The target is an acyl-CoA thioesterase from Bacteroidota.

Target sequence: MAKVKKASESLTIMTNIVLPNETNSLRNLFGGELLAKMDRCASISAARHCERRVVTASVNHVSFNHPIPEGGVVVLESKVSRAFSTSMEVYVDVWLDDPINQKKIHTNEGIYTFVAVDEFNRPIPIPDMIPETEEEILRHAAAIRRKELSLILSGRMKPLDSVELKKLFQEPEETKESKKDKK

Starting minibinder: SWKEKLEKYRKIAFEKNGSEEADELAKKFIEIFELYVEALGEDPEKGVKAYLKLLDDFGLIDISKIN

In silico complex, binder last:
Amino acid sequence: MAKVKKASESLTIMTNIVLPNETNSLRNLFGGELLAKMDRCASISAARHCERRVVTASVNHVSFNHPIPEGGVVVLESKVSRAFSTSMEVYVDVWLDDPINQKKIHTNEGIYTFVAVDEFNRPIPIPDMIPETEEEILRHAAAIRRKELSLILSGRMKPLDSVELKKLFQEPEETKESKKDKK
Amino acid sequence: SWKEKLEKYRKIAFEKNGSEEADELAKKFIEIFELYVEALGEDPEKGVKAYLKLLDDFGLIDISKIN
Repeated sequence: MAKVKKASESLTIMTNIVLPNETNSLRNLFGGELLAKMDRCASISAARHCERRVVTASVNHVSFNHPIPEGGVVVLESKVSRAFSTSMEVYVDVWLDDPINQKKIHTNEGIYTFVAVDEFNRPIPIPDMIPETEEEILRHAAAIRRKELSLILSGRMKPLDSVELKKLFQEPEETKESKKDKK
Repeated sequence: SWKEKLEKYRKIAFEKNGSEEADELAKKFIEIFELYVEALGEDPEKGVKAYLKLLDDFGLIDISKIN
């Protein structure tokens, strides 16, 4: 049994064609239909990671940046972005594939939290996850910031105790933290 | 003032989303960042940038459209 898994081991890809019964009066995919597809895709990634049944605990972020027309080819890609003790975050990317113009447009993304449960619905420990690509590493770091913020907002962590949120004040876009330290 | 900049960006995010839940989250972020500036002595301008980053990370604002 693996105690640690790579992000790639949870990769899940779902390809769909948007059906007429999934669209609004402008013939674009309903947001609720897209949310359901994203949740299903993400839950498979979560289940692959922990090899247990999972339940959706929250939907942390969803964007709807581009309409998806009827008949459009929608590709959803998801991987676990970070594992915690009994829960994990899963990041979902959504693409509109346009084979006629030979382009693939990133249209949406979603960030979901799942909890692994046993047959009695009790949370159970899950394997750690190791990111490998630069994107996976960045998303892994962002996931712990979202977790610490959630803990602060629920009163379970003091803002002054957050290591990860404080790192935003040292944003590396520019980098040189005045290293001072040149010590 | 930097606090006025935080409120400005919160309002921009609300105009984009229209969601009271999203706005409540953006208000809580302000409280946290005010604490970091005032209690930890962080640079207020870095606090404004950090706030924008966090809003962007949560999809509440599109930082590429802010000049």

All structures and outcomes here are computed predictions, and none has been checked in the lab.

The first design changed two residues in the binder's second helix, Phe29 to Val and Tyr36 to Gln. Phe29 had rested on target Leu149, while Tyr36 lay against target Pro159, Leu160, Leu165, Lys166 and Phe169 and hydrogen-bonded to the Pro159 backbone. It was predicted to bind worse than the start, which remained the parent. No reliable binding mode emerged. A smaller residue and a polar one probably covered this greasy surface poorly, though their effects could not be separated.

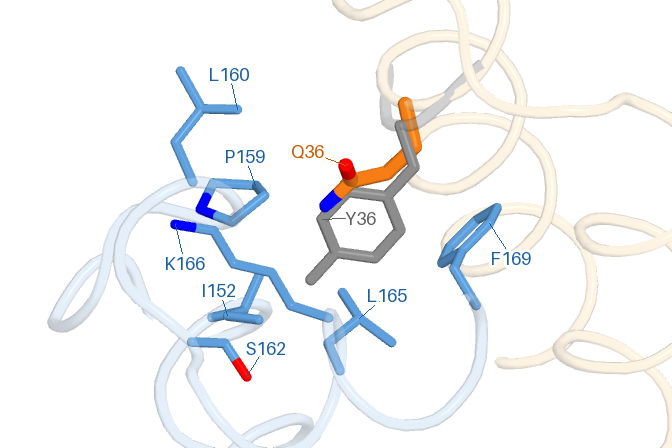
Binder Tyr36 to Gln near target Pro159, Leu165 and Phe169, with the old side chain gray, the new one orange and target residues blue. Only one of the repeated predictions is pictured each time, with dashes for its possible hydrogen bonds; a bond that most other predictions lack is treated as absent in the text.

Next came Leu35 to Ile, where the second helix touched target Pro159 and Leu160. Predicted binding improved, and this became the parent. Ile kept both partners, and binder Val37 picked up target Phe169. The differently branched side chain may have seated the helix better.

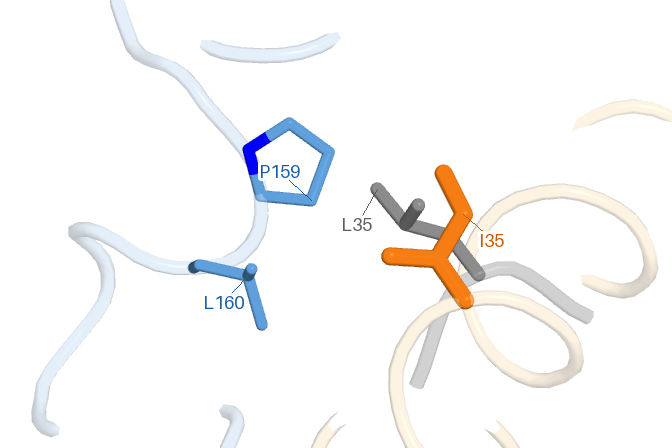
Binder Leu35 to Ile beside target Pro159 and Leu160.

Lys49 to His, in the third helix, was paired with Ile63 to Gln, in a loop. The old residues only grazed target Glu173 and Lys176, respectively. Predicted binding was essentially unchanged, so the parent stayed. Neither replacement made a lasting contact, as suits positions at the fringe.

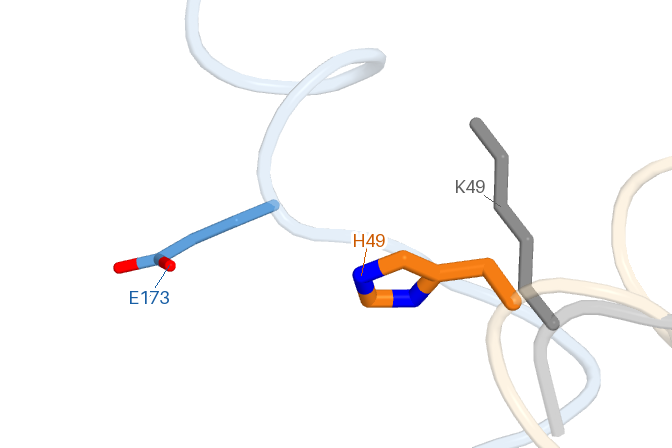
Binder Lys49 to His near target Glu173.

Lys46 to Leu and Ala50 to Leu altered third-helix residues that both touched target Phe169, with Ala50 also meeting Leu168. This design was predicted to bind far worse and was dropped. It could not be placed confidently on the target. Leu may have been too large for the space Ala50 occupied, but neither substitution was tried alone.

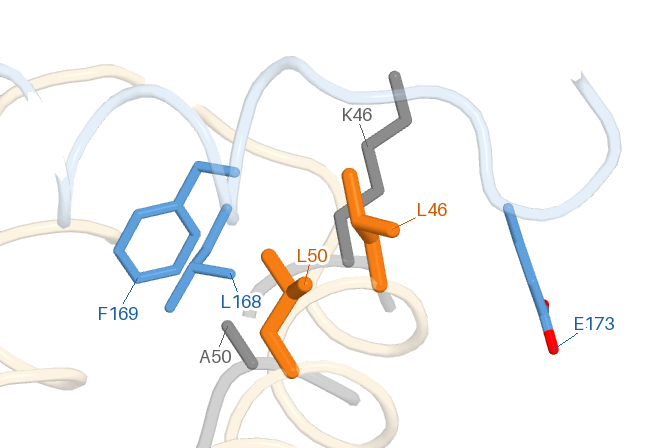
Binder Lys46 to Leu and Ala50 to Leu near target Leu168 and Phe169.

Glu42 to Leu changed a residue in the loop between the second and third helices that leaned on target Phe169. The design was predicted to bind better and replaced the parent. Leu kept that contact, and a hydrocarbon plausibly suited the aromatic ring better than a carboxylate had. Binder Leu54 also reached Phe169, while Val37 and Lys46 let go of it.

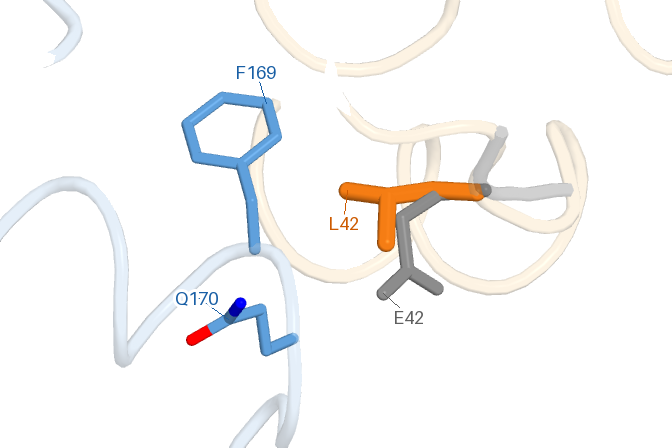
Binder Glu42 to Leu beside target Phe169 and Gln170.

In the second helix, Lys28 to Arg and Ala39 to Leu replaced residues touching target Leu153 and Leu160, respectively. Predicted binding was worse, and neither was kept. Arg still met Leu153, but Leu39 found no stable partner and binder Tyr36 lost Leu160. That hinted at a poor local fit without clearing Arg28.

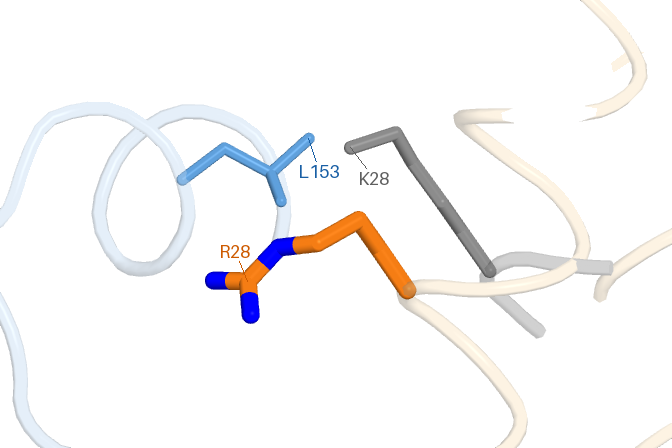
Binder Lys28 to Arg beside target Leu153.

Phe58 to Ser removed a third-helix ring that sat against target Arg146 and Leu149. The prediction was for far worse binding, so Phe stayed. No convincing complex formed in the model, probably because small, polar Ser could not replace the ring's nonpolar surface.

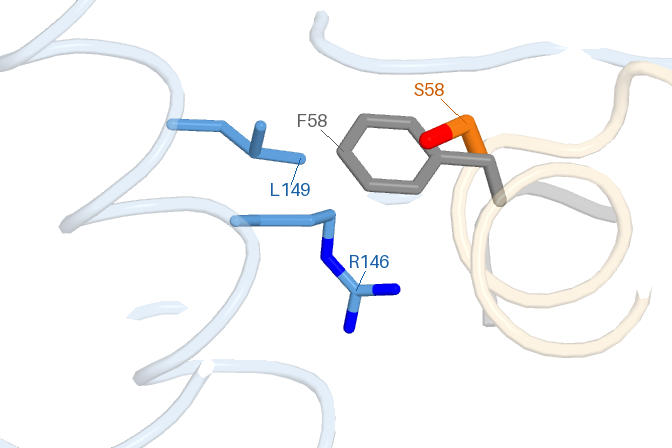
Binder Phe58 to Ser near target Arg146 and Leu149.

One turn earlier, Leu54 to Phe enlarged a residue nestled against target Leu168 and Phe169. This was predicted to bind far worse and was discarded. The binder's placement became uncertain. Since both residues are hydrophobic, the likely problem was a rigid ring too bulky for the space.

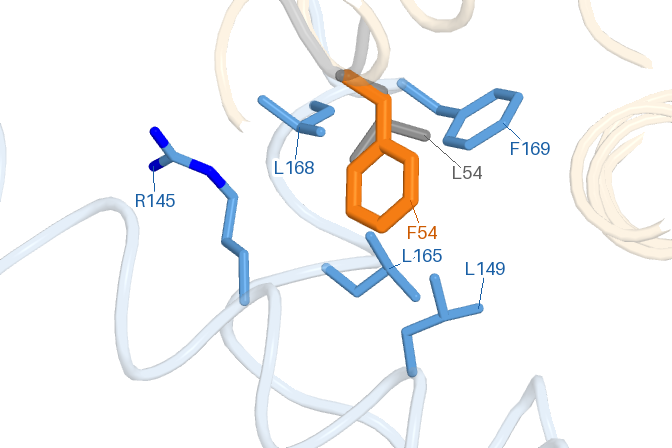
Binder Leu54 to Phe among target Leu149, Leu165, Leu168 and Phe169.

Leu40 to Lys involved a second-helix residue lying along target Lys166. It was predicted to bind worse than the parent, which was retained. The new Lys had no consistent contact. Leu could rest on the hydrocarbon stem of Lys166, whereas another positive charge was probably repelled.

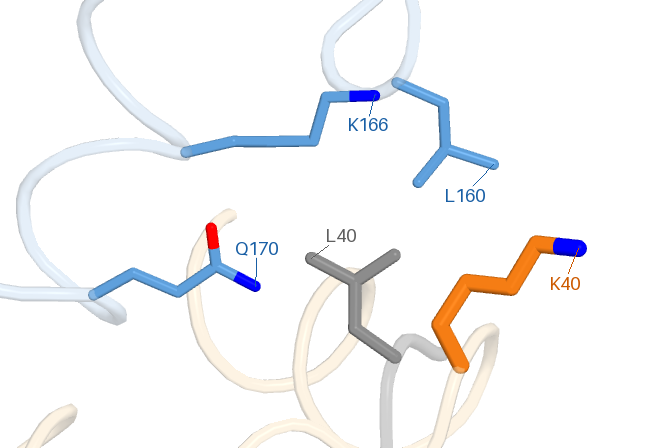
Binder Leu40 to Lys near target Leu160, Lys166 and Gln170.

Ile35 to Phe revisited a position then touching target Pro159. Predicted binding declined, and Ile was kept. Phe still reached Pro159, but binder Tyr36 and Ala39 lost target Leu160, and binder Leu40 lost target Lys166. The larger ring may have nudged this end of the helix away.

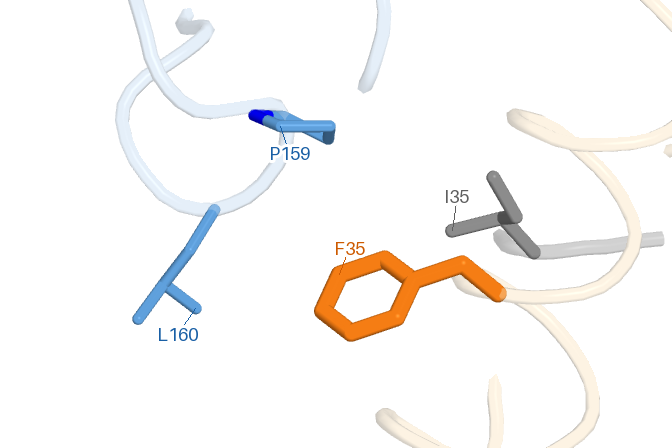
Binder Ile35 to Phe beside target Pro159 and Leu160.

Phe29 to Met and Tyr36 to Met returned to the aromatics on target Leu149 and on the patch from Pro159 to Phe169. The pair was predicted to bind better, and both were carried forward. The methionines kept the same packing partners, although the hydrogen bond to Pro159 disappeared. Taken with the Val and Gln result, this suggested that sizeable nonpolar side chains mattered more than rings or that bond.

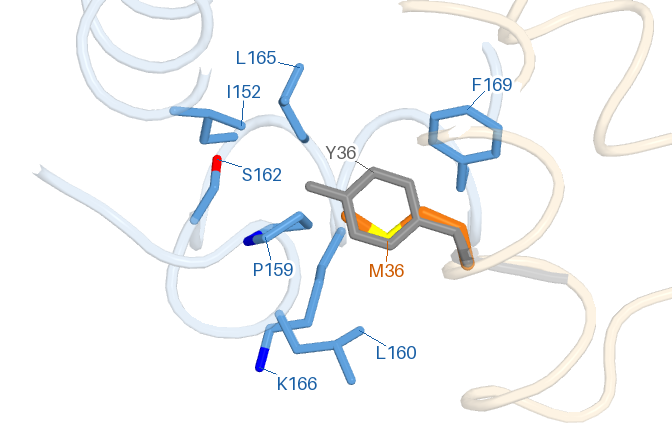
Binder Tyr36 to Met among target Pro159, Leu160, Leu165, Lys166 and Phe169.

Met36 to Leu followed at that same patch. The design was predicted to bind about as well, and Met remained in the parent. Leu missed target Lys166 but held the other partners, so either aliphatic residue seemed adequate.

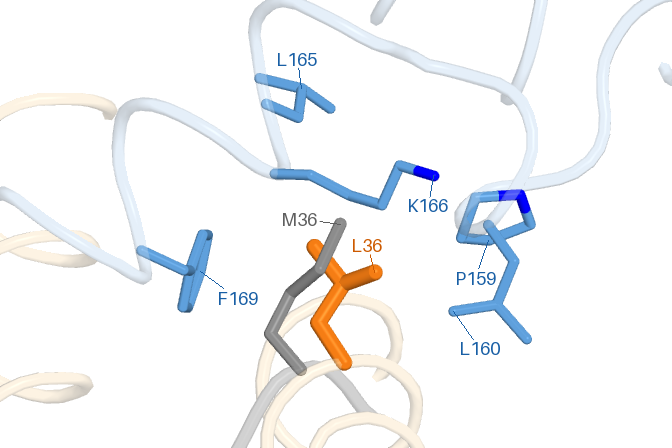
Binder Met36 to Leu near target Pro159, Leu165 and Phe169.

Lys49 to Asn and Lys53 to Pro both fell in the third helix. Lys49 had touched target Pro172, and Lys53 lay on target Leu168, near the like charge of Arg145. Far worse binding was predicted, and the design was set aside. Asn made no regular contact, while Pro still met Leu168. Proline lacks the backbone NH that helical hydrogen bonding needs, making it the likelier, though unproven, cause.

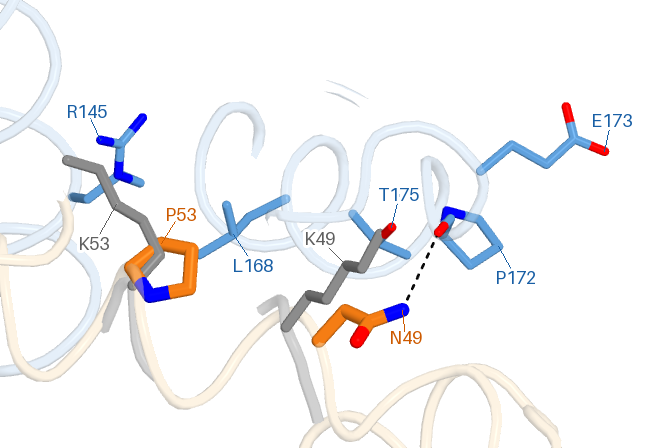
Binder Lys49 to Asn and Lys53 to Pro near target Arg145, Leu168 and Pro172.

Lys46 to Trp came with Asp57 to Gln in the same helix. Lys46 had been touching target Pro172. Asp57 formed a salt bridge with target Arg145, touched Ala142 and made a backbone hydrogen bond with Arg146. This design was predicted to bind far worse, leaving the parent in place. Its modelled position was unreliable. Neutral Gln could not make the salt bridge, and bulky Trp may have added trouble.

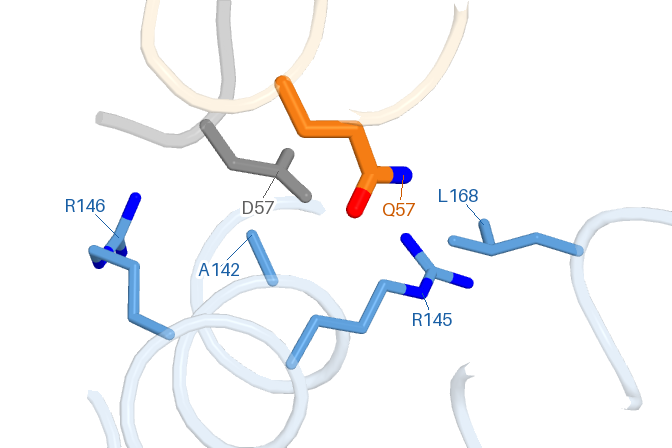
Binder Asp57 to Gln near target Ala142, Arg145 and Arg146.

Another design combined Lys28 to His, at the contact with target Leu153, and Asp57 to Ser, at the salt bridge. It was predicted to bind worse and was not adopted. The binder shifted, with His still on Leu153 and Ser hydrogen-bonding to target Arg145 and keeping the backbone bond to Arg146. A neutral hydrogen bond may have been a weak substitute for the charge pair, though His could also have contributed.

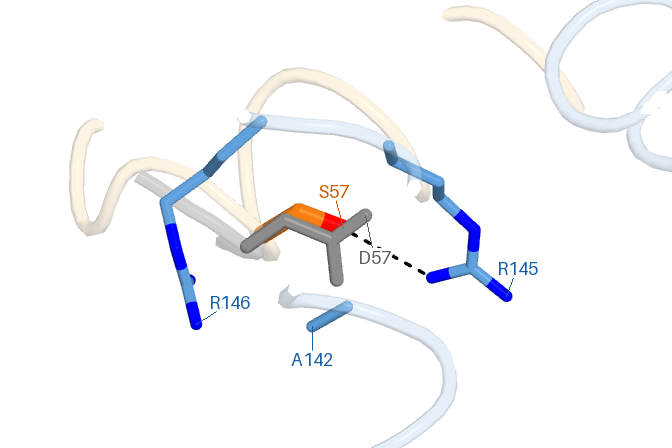
Binder Asp57 to Ser near target Ala142, Arg145 and Arg146.

Ala39 to Lys and Lys49 to Ile replaced residues touching target Leu160 and Pro172, respectively. Predicted binding improved, and both substitutions were kept. Lys39 stayed on Leu160, perhaps through a flexible stem that fitted where Leu had not, while Ile49 had no persistent partner. Binder Ile32 gained target Ile152 and Pro159, but binder Ile35 lost its contacts. These exchanges did not clearly explain the improvement.

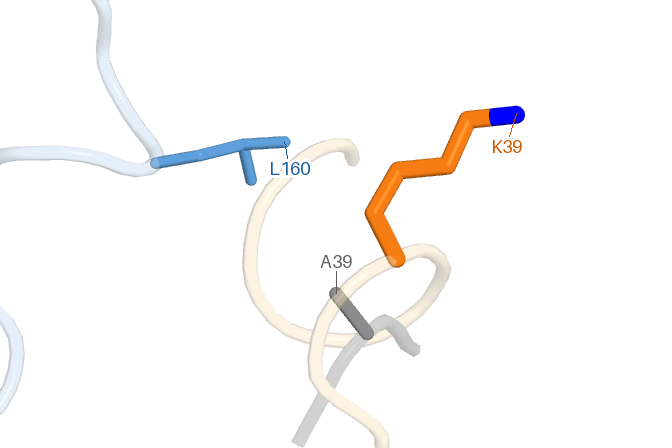
Binder Ala39 to Lys beside target Leu160.

That design was the best overall and was predicted to bind far better than the start, with a confidently modelled interface. It carried Phe29 to Met, Leu35 to Ile, Tyr36 to Met, Ala39 to Lys, Glu42 to Leu and Lys49 to Ile.

Final sequence: SWKEKLEKYRKIAFEKNGSEEADELAKKMIEIFEIMVEKLGLDPEKGVIAYLKLLDDFGLIDISKIN

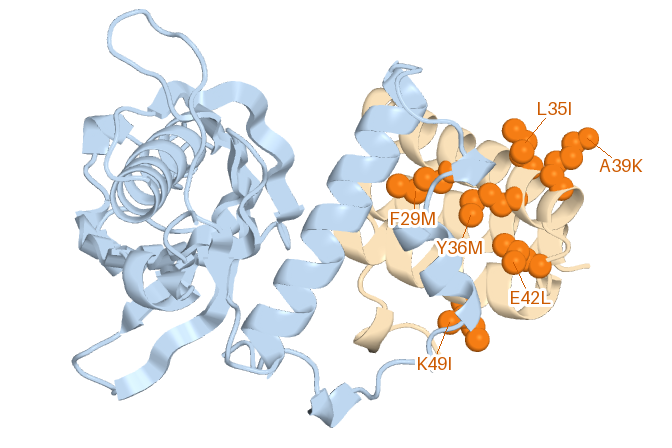
The final complex, with the target pale blue, the binder pale orange and side chains that differ from the start as orange spheres.

For this target, the predictions favored well-fitted nonpolar side chains over the surface running from Leu149 to Phe169. On the binder, that meant Met29 against target Leu149, Met or Leu at 36 against target Pro159, Leu165 and Phe169, and Leu at 40 and 42 near target Leu160, Lys166 and Phe169. Binder Leu54 and Phe58 appeared especially important, the first needing moderate size and the second a large nonpolar surface. Ile was preferred at 35, even though it ended without a direct contact. On evidence from paired substitutions, the predictions also favored keeping Ala50 small and Asp57 negatively charged opposite target Arg145.

They argued against Phe at binder positions 35 and 54, a positive charge at 40 and a small polar residue at 58, and, less certainly, against proline within the third helix.